# Mutating an antibody Fv against a Tenacibaculum lipocalin-like protein

The target is a lipocalin-like domain-containing protein from Tenacibaculum.

Target sequence: MKKLLVLLIAMLSLFSCSSDDENLDPFVGTWKLFSNRQGEVNECEKKTTIIINESGTYSSSYYYEENNACTNGNATGVWENAGNGIYEIKESGSNQVELANITFKDNNKTFVITETDNDNGVTKTYTIVYKRK

Starting Fv, numbered sequentially along each chain: VH: QVQLVQSGAELKKPGSSVKVSCKASGYTSAGNEMNWVKQAPGQGLEWIGRIDLEDGYTHYNQDFKDKATLTVDKSTNTAYMELSSLRSEDTAVYYCARERISGSLDWGQGTLVTVSS VL: DIQMTQSPSTLSASVGDRVTITCKASENIYNDLSWYQQKPGKAPKLLIYGASTLHTGVPSRFSGSGSGTDFTLTISSLQPDDFATYYCGQHKSLPHTFGQGTKVEVK

Folding the sequences together gives this model.
């Protein structure tokens, strides 16, 4: 193989991400809340939907029970894959970047956010599960 | 994950100009800000300016506004920095650096520009 | 412009040492500070952002602390791979500015 072709192979490994739609980040899509830190979600919370755009933006329509009613809120922001299962997320108007440890399952039809707390020297692990709409 | 590939080293004479390219490839986030940073031999890091890859809006360090011109070709996702009226003190490695949503920088490999008579 | 002042400029250390580098901003930058490592002939590499958040893939012996104007990078047990020059950089306001660098070299 010629020197130029070896260089192109190295450059292709740099540009392998340009293989477009087949290499879309698995996070891109429309997702519905399946379970939260407390476990099963109620009928109100099930309406929660997050749209993750290829452009690096997101929008969320989240639902929660308040005063015996199903209350809706909206959030927007930006996201970035930081590698090693870590996603960086910044809500619009915030100066804080939040880290999400995400594992994809079920052929990228499910993602799981894993959170850990250290409470009284004990590590506790929680999950939040979203499924593709 | 964005990868940044800069054009190769340049050897230039005083009074000429040089145009350095920086191609961003791979997955990109919204609001891609591309920064340019100078590092003279044995010296620290000096911010030149920033350009938005989507709309071409620029911000310049006052010290470089008469030296550097930043442009972008959105169709190829390539940023350019042109340095004019080159002098020996313009000899440096020039980095492009993508601004992450955290505000921190992902750096290209650097382009050595040498200005000598 | 926000001045970033690093201390020390040069630090001689041995493998296994605890290394501390400080960075002081001339005005409040909240936590809009990043730490970078640079080896000769290489581009800077992100270590820490948001003053204290470890970039993915960076060894846990690196840590950052501080907020406002006073920031610290700590290497808990220096390794051979850690001999390099370290920079802080602020991104609170334009122009982005960097500390002058701290060279960590073999004692």
């Amino acid at each position: 193989m010629k020197k130029l072709l070896v260089l192109l192979i190295a450059m292709l490994s740099l540009f392998s991400c340009s293989s477009d739609d087949e290499n879309l980040d698995p996070f891109v899509g429309t997702w519905k809340l399946f379970s939260n830190r407390q476990g099963e979600v109620n009928e109100c919370e099930k309406k929660t939907t997050i749209i993750i755009n290829e452009s690096g933006t997101y929008s969320s329509s989240y639902y929660y029970e308040e005063n015996n009613a199903c209350t809706n809120g909206n959030a927007t922001g930006v996201w970035e894959n930081a590698g090693n299962g870590i996603y960086e997320i910044k809500e619009s108007g915030s100066n804080q970047v939040e880290l999400a440890n995400i594992t994809f399952k079920d052929n990228n039809k499910t993602f799981v956010i894993t959170e850990t707390d250290n409470d009284n020297g004990v590590t506790k692990t929680y999950t939040i599960v979203y499924k593709r709409k | 994950q964005v990868q940044l590939v800069q054009s190769g080293a340049e050897l230039k004479k005083p009074g000429s100009s040089v145009k350095v390219s920086c191609k961003a490839s791979g997955y990109t986030s919204a609001g891609n800000e591309m920064n340019w940073v100078k590092q003279a031999p044995g010296q620290g890091l000096e911010w030149i300016g920033r350009i938005d890859l989507e709309d071409g809006y620029t911000h310049y360090n006052q010290d470089f506004k008469d030296k550097a011109t930043l442009t972008v070709d959105k169709s190829t996702n390539t940023a350019y920095m042109e340095l004019s009226s080159l002098r020996s003190e313009d000899t440096a490695v020039y980095y492009c650096a993508r601004e992450r949503i955290s505000g921190s920088l992902d750096w290209g490999q650097g382009t050595l520009v040498t200005v000598s008579s | 412009d926000i001045q970033m002042t690093q201390s020390p400029s040069t630090l001689s250390a041995s493998v296994g040492d605890r290394v501390t580098i400080t960075c002081k901003a001339s005005e409040n930058i909240y936590n809009d500070l990043s730490w970078y490592q640079q080896k000769p002939g290489k581009a800077p590499k992100l270590l820490i952002y948001g003053a204290s958040t470890l970039h993915t893939g960076v060894p846990s012996r690196f840590s950052g602390s501080g907020s406002g104007t006073d920031f610290t990078l700590t290497i808990s047990s220096l390794q051979p791979d850690d001999f390099a020059t370290y920079y802080c950089g602020q991104h609170k306001s334009l122009p982005h500015t960097f500390g002058q660098g701290t060279k960590v070299e073999v004692k």

All structures and binding effects here are computed predictions, and none has been measured.

## Round 1: heavy-chain Y27→F / light-chain T53→S

Heavy-chain Y27→F / light-chain T53→S is predicted to reduce affinity sharply relative to the starting design, which is the current lead. In the lead, Y27 of CDR-H1 rests against target D25, while T53 of CDR-L2 only grazes target L99. The mutations remove a hydroxyl and a methyl group, respectively, and the variant cannot be placed reliably on the target. Either could be responsible, and neither is kept.

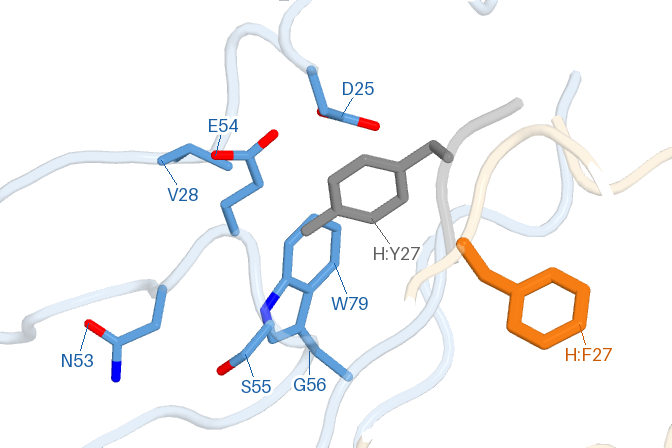
Heavy-chain Y27→F, overlaid on the earlier pose near target D25, S55 and W79, with the old side chain gray, the new one orange and target residues blue. Only one of the repeated predictions is pictured each time, with dashes for its possible hydrogen bonds; the discussion ignores those that don't recur across predictions.

## Round 2: heavy-chain Y27→F / I101→V

The predicted binding verdict on heavy-chain Y27→F / I101→V is much worsened. I101 of CDR-H3 lies across target strand residues V78, W79, E80, E88 and I89, and its backbone hydrogen-bonds to E80. Valine offers one carbon less to cover that surface. The variant finds no dependable binding mode, but with Y27 also changed beside target D25, the cause is ambiguous. The lead stands.

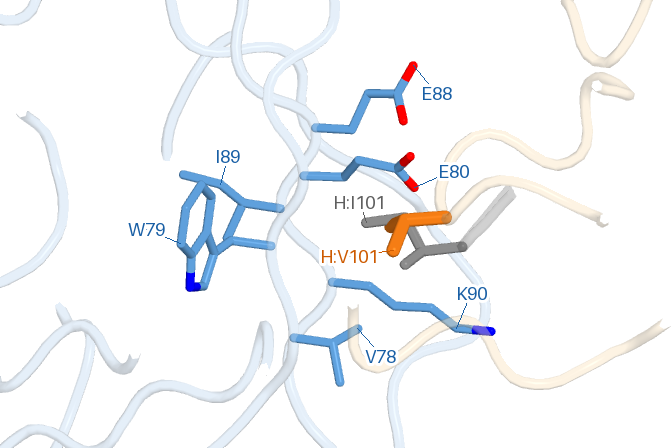
Heavy-chain I101→V among target V78, W79, E80, E88 and I89.

## Round 3: heavy-chain D55→T

Modelled binding after heavy-chain D55→T is on par with that of the current lead. This CDR-H2 position makes no lasting contact with the target as either aspartate or threonine, which probably explains why losing the charge matters so little. The mutation is not adopted here.

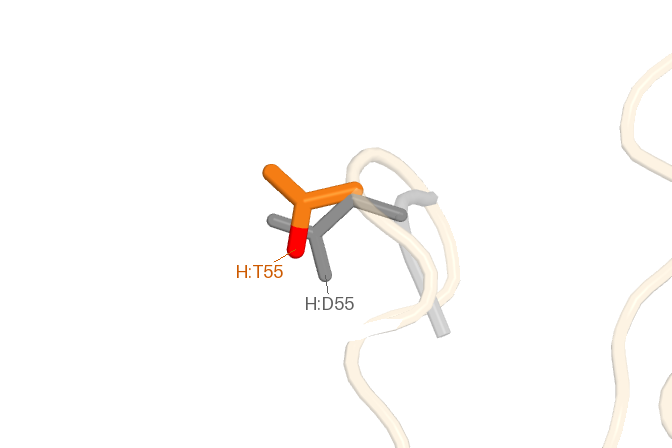
Heavy-chain D55→T, with no target residue near enough to draw.

## Round 4: heavy-chain Y27→L

The heavy-chain Y27→L variant's predicted affinity sinks below the current lead's. Leucine replaces the ring that lay against target D25, and the pose becomes uncertain. This time the effect belongs to position 27 alone. Both phenylalanine and leucine lack tyrosine's polar tip, which may suit an acidic neighbor or help shape the loop. Y27 stays.

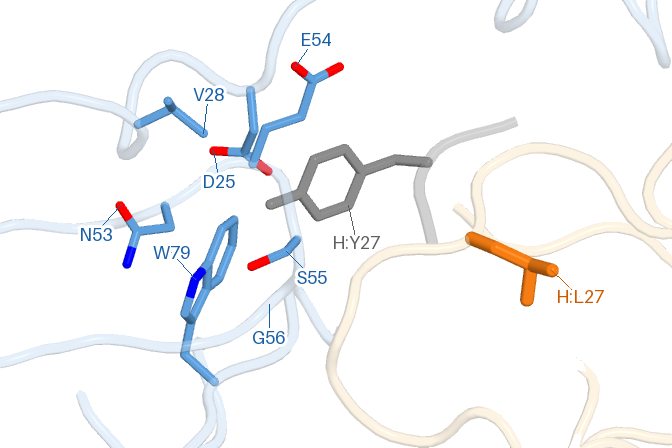
Heavy-chain Y27→L, overlaid on the earlier pose near target D25, S55 and W79.

## Round 5: heavy-chain S29→Y / G31→V / E99→T

Heavy-chain S29→Y / G31→V / E99→T, compared with the current lead, is predicted to enhance affinity. In CDR-H1, S29 lightly brushes target S55, G56, W79 and E80, whereas tyrosine brushes only S55. Position 31 has no persistent contact before or after. In CDR-H3, E99 has none either, but threonine just reaches target E80.

Elsewhere, light-chain T56 gains contact with target I86, while heavy-chain R100 gives up its packing and salt bridge with target E80. These shifts do not clearly explain the gain. Removing a negative charge near an acidic patch could help, as could stiffening a loop by replacing glycine, but neither is tested separately. All three mutations enter the new lead.

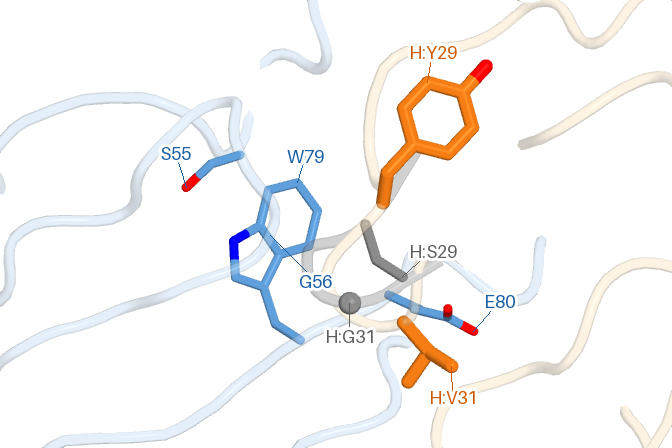
Heavy-chain S29→Y / G31→V beside target S55, G56, W79 and E80.

## Round 6: heavy-chain Y27→I / A30→Q / S102→Y

For heavy-chain Y27→I / A30→Q / S102→Y, the computed verdict is much weaker binding. In the current lead, Y27 leans on target N23, and S102 of CDR-H3 skims target V97. A30 of CDR-H1 sits against target G56 and V78, with a hydrogen bond between its backbone and that of target S55.

The variant yields no trustworthy pose. Glutamine may crowd the close fit at position 30, but the missing ring at 27 and the added ring at 102 are also suspects. None is carried forward.

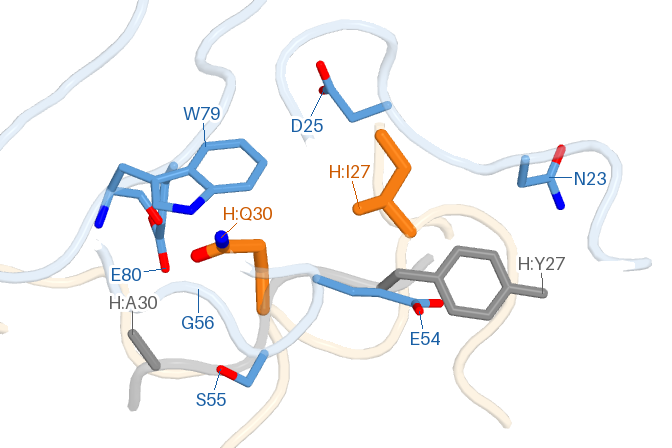
Heavy-chain A30→Q / Y27→I, overlaid on the earlier pose near target N23, D25, S55 and G56.

## Round 7: heavy-chain R100→N / light-chain H55→M / T56→Y

Predicted binding after heavy-chain R100→N / light-chain H55→M / T56→Y is far worse than that of the current lead. R100 of CDR-H3 forms a salt bridge with target E88, which neutral asparagine cannot reproduce. In CDR-L2, H55 has only glancing contact with target A82 and E88, while T56 nestles against target A82 and I86 and hydrogen-bonds to N84.

Where the variant sits is unresolved. Lost charge pairing and extra bulk at position 56 are both plausible causes, and the set is dropped.

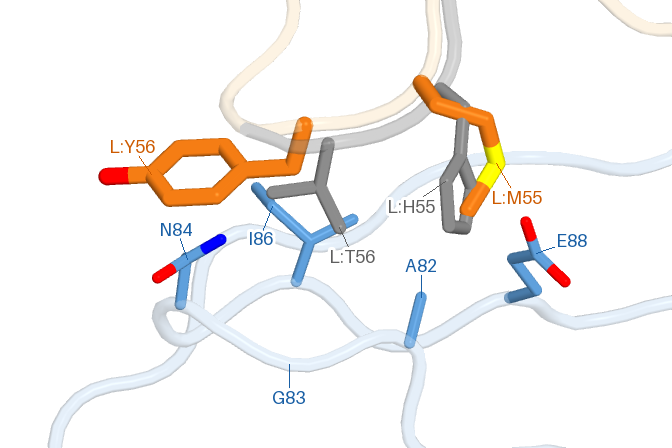
Light-chain T56→Y / H55→M, overlaid on the earlier pose near target A82, N84, I86 and E88.

## Round 8: heavy-chain A30→F / R98→Q

The heavy-chain A30→F / R98→Q variant's modelled affinity falls far below the current lead's, and no convincing complex emerges. Phenylalanine puts a large ring where alanine fits closely against target G56 and V78. Glutamine removes the positive charge with which R98, in CDR-H3, pairs with target E80. Either a clash or the lost salt bridge could account for the result, so the lead keeps both original residues.

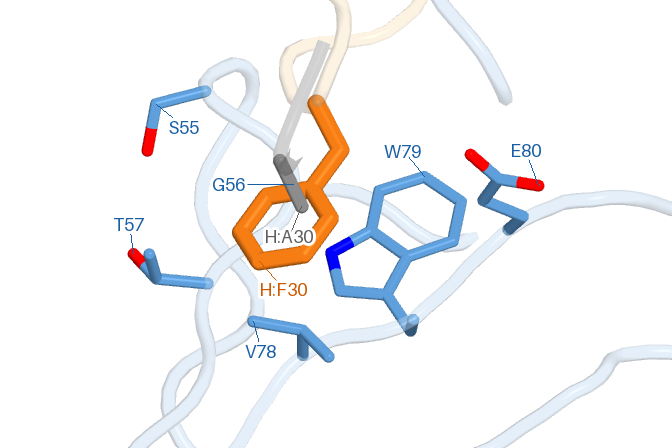
Heavy-chain A30→F, overlaid on the earlier pose near target S55, G56 and V78.

## Round 9: heavy-chain Y29→S

Heavy-chain Y29→S is predicted to raise affinity above that of the current lead. Tyrosine makes only marginal contact with target S55, whereas the restored serine tucks against target E80 and hydrogen-bonds to it. A short hydroxyl side chain seems better placed to reach this glutamate.

The reversion also suggests that the gain in round 5 comes from G31→V, E99→T or both. In the starting design, the same serine only brushes E80, so its bond apparently depends on the surrounding residues. This variant becomes the lead, retaining V31 and T99.

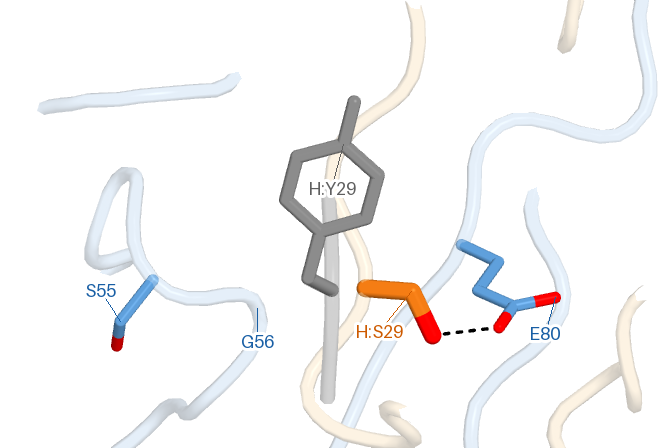
Heavy-chain Y29→S beside target S55, G56 and E80.

## Round 10: heavy-chain R98→L / light-chain T53→I

The predicted verdict on heavy-chain R98→L / light-chain T53→I is a steep loss of binding. Leucine cannot maintain the salt bridge from R98 to target E80, and isoleucine replaces a threonine that scarcely meets target L99. The variant has no well-defined placement. As in round 8, a neutral residue at 98 accompanies a large drop, which suggests that the charge matters, though neither round isolates it. The lead is unchanged.

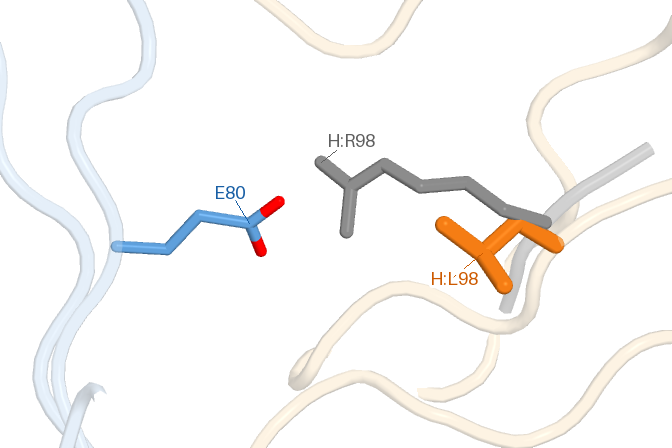
Heavy-chain R98→L beside target E80.

## Round 11: heavy-chain T28→P / S29→A / light-chain T56→M

Computed binding after heavy-chain T28→P / S29→A / light-chain T56→M is much poorer than that of the current lead. T28 of CDR-H1 rests on target W79, but proline merely grazes target E54. Alanine at 29 loses the hydrogen bond and packing with target E80, leaving a faint contact with S55. Methionine at light-chain 56 lies against target G83, N84 and I86, but gives up threonine's contact with A82 and its hydrogen bond to N84.

Each mutation removes a hydroxyl, and the added nonpolar surface apparently fails to compensate. Their separate costs are unknown, and all are discarded.

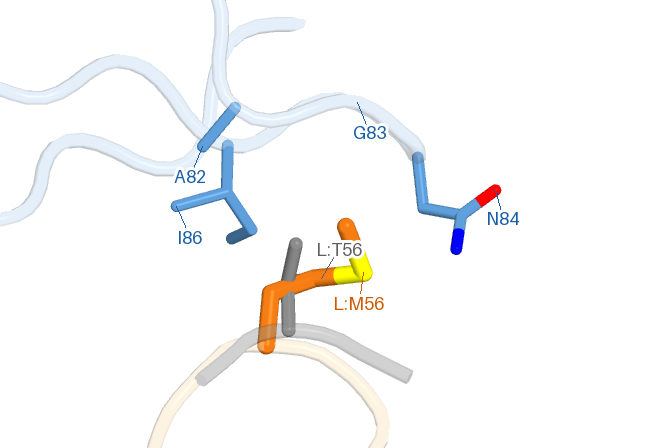
Light-chain T56→M beside target A82, G83, N84 and I86.

## Round 12: heavy-chain D55→T / light-chain Y49→F

The heavy-chain D55→T / light-chain Y49→F variant's predicted affinity rises above the current lead's. Heavy-chain position 55 again has no stable target contact. Light-chain Y49, a framework residue, lies against target E88 and V97 and hydrogen-bonds to E88. Phenylalanine keeps the packing without the bond, and light-chain T53 now settles onto target L99.

The hydroxyl appears dispensable, perhaps because a plain ring fits better by the nonpolar V97 and L99. The neutral result for D55→T in round 3 points toward Y49→F as the cause, but that test uses an earlier background. Both mutations join the lead.

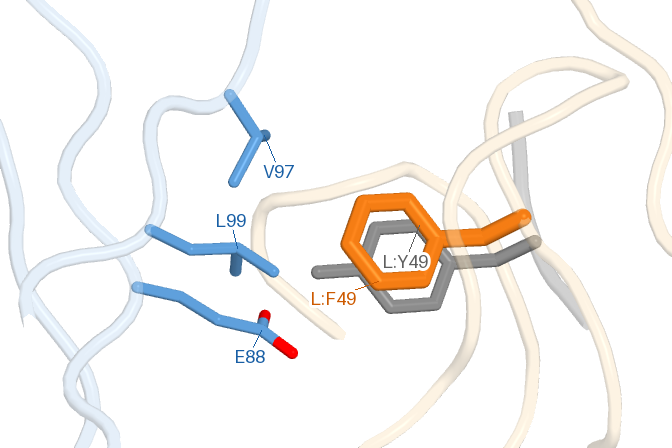
Light-chain Y49→F beside target E88, V97 and L99.

## Round 13: heavy-chain A30→P / S102→F

Heavy-chain A30→P / S102→F, compared with the current lead, is predicted to weaken affinity greatly. A30 fits against target G56 and V78, while S102 only skirts target E88 and V97. Proline restricts the backbone and phenylalanine adds bulk, and the model can no longer dock the Fv with certainty. Both positions may need small residues, although neither is changed alone. The pair is rejected.

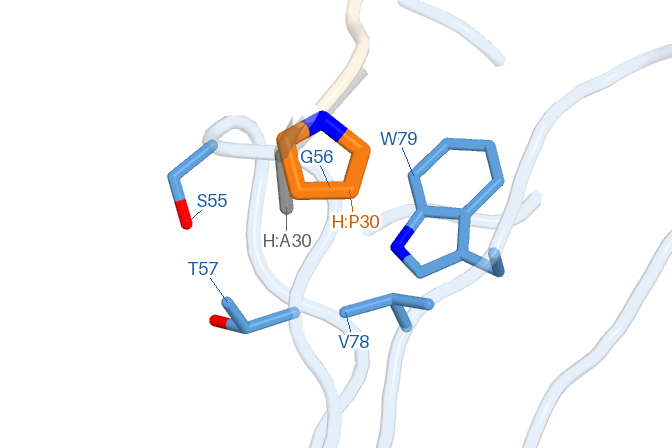
Heavy-chain A30→P beside target S55, G56 and V78.

## Round 14: heavy-chain I101→V

The modelled verdict on heavy-chain I101→V is that binding worsens greatly. Valine keeps the backbone hydrogen bond to target E80 and the packing on V78 and E80, but no longer reaches target W79, E88 or I89. Heavy-chain T28 also leaves target W79, and heavy-chain S29 loses its packing and hydrogen bond with E80.

Heavy-chain R100 regains its packing and salt bridge with target E80, and heavy-chain S102 adds a backbone hydrogen bond to target E88, yet these do not offset the losses. Isoleucine's extra carbon seems both to fill the site and to keep CDR-H1 seated. I101 stays.

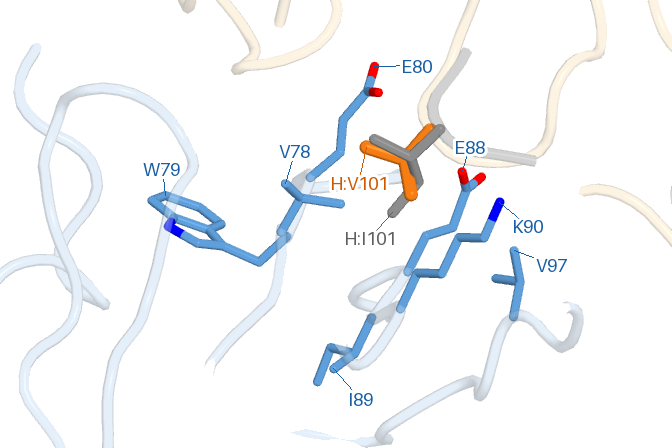
Heavy-chain I101→V among target V78, W79, E80, E88 and I89.

## The best design

The round 12 lead is the best overall, carrying heavy-chain G31→V / D55→T / E99→T / light-chain Y49→F. It is predicted to bind far better than the starting design, with a confidently modelled interface.

Final sequence: VH: QVQLVQSGAELKKPGSSVKVSCKASGYTSAVNEMNWVKQAPGQGLEWIGRIDLETGYTHYNQDFKDKATLTVDKSTNTAYMELSSLRSEDTAVYYCARTRISGSLDWGQGTLVTVSS VL: DIQMTQSPSTLSASVGDRVTITCKASENIYNDLSWYQQKPGKAPKLLIFGASTLHTGVPSRFSGSGSGTDFTLTISSLQPDDFATYYCGQHKSLPHTFGQGTKVEVK

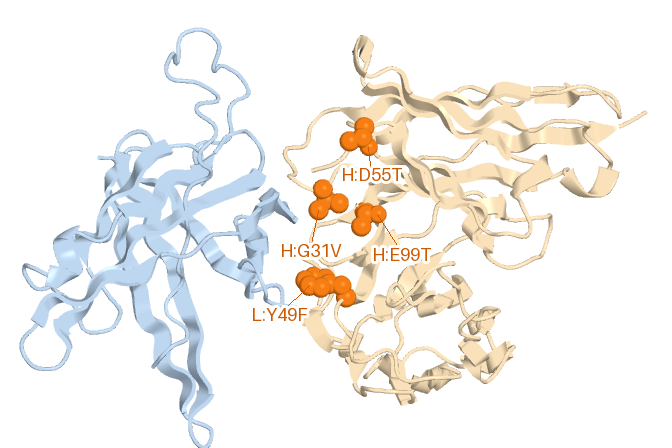
The whole final complex, with the target pale blue, the binder pale orange and side chains that differ from the start shown as orange spheres.

## What this target wants from a binder

The predictions favor isoleucine at heavy-chain 101, spanning the target strands at V78 to E80 and E88 to I89. Around it, they favor heavy-chain arginines at 98 and 100, paired with target E80 and E88, respectively. CDR-H1 does best with compact residues: T28 on target E54 and W79, S29 hydrogen-bonded to E80, and A30 against G56 and V78. Heavy-chain Y27 appears worth keeping, although it has no firm contact in the final model.

On the light chain, the favored arrangement puts an aromatic F49 on target E88 and V97, and T53 on L99. A small, polar T56 rests against target A82 and I86 while hydrogen-bonding to N84 and the G83 backbone.

The clearest things to avoid are valine at heavy-chain 101, leucine at 27 and tyrosine at 29, each disfavored in a single-mutation comparison. Combined mutations also argue, less directly, against neutralizing either arginine, putting proline in CDR-H1, or adding bulk at heavy-chain 30 and 102 or light-chain 56.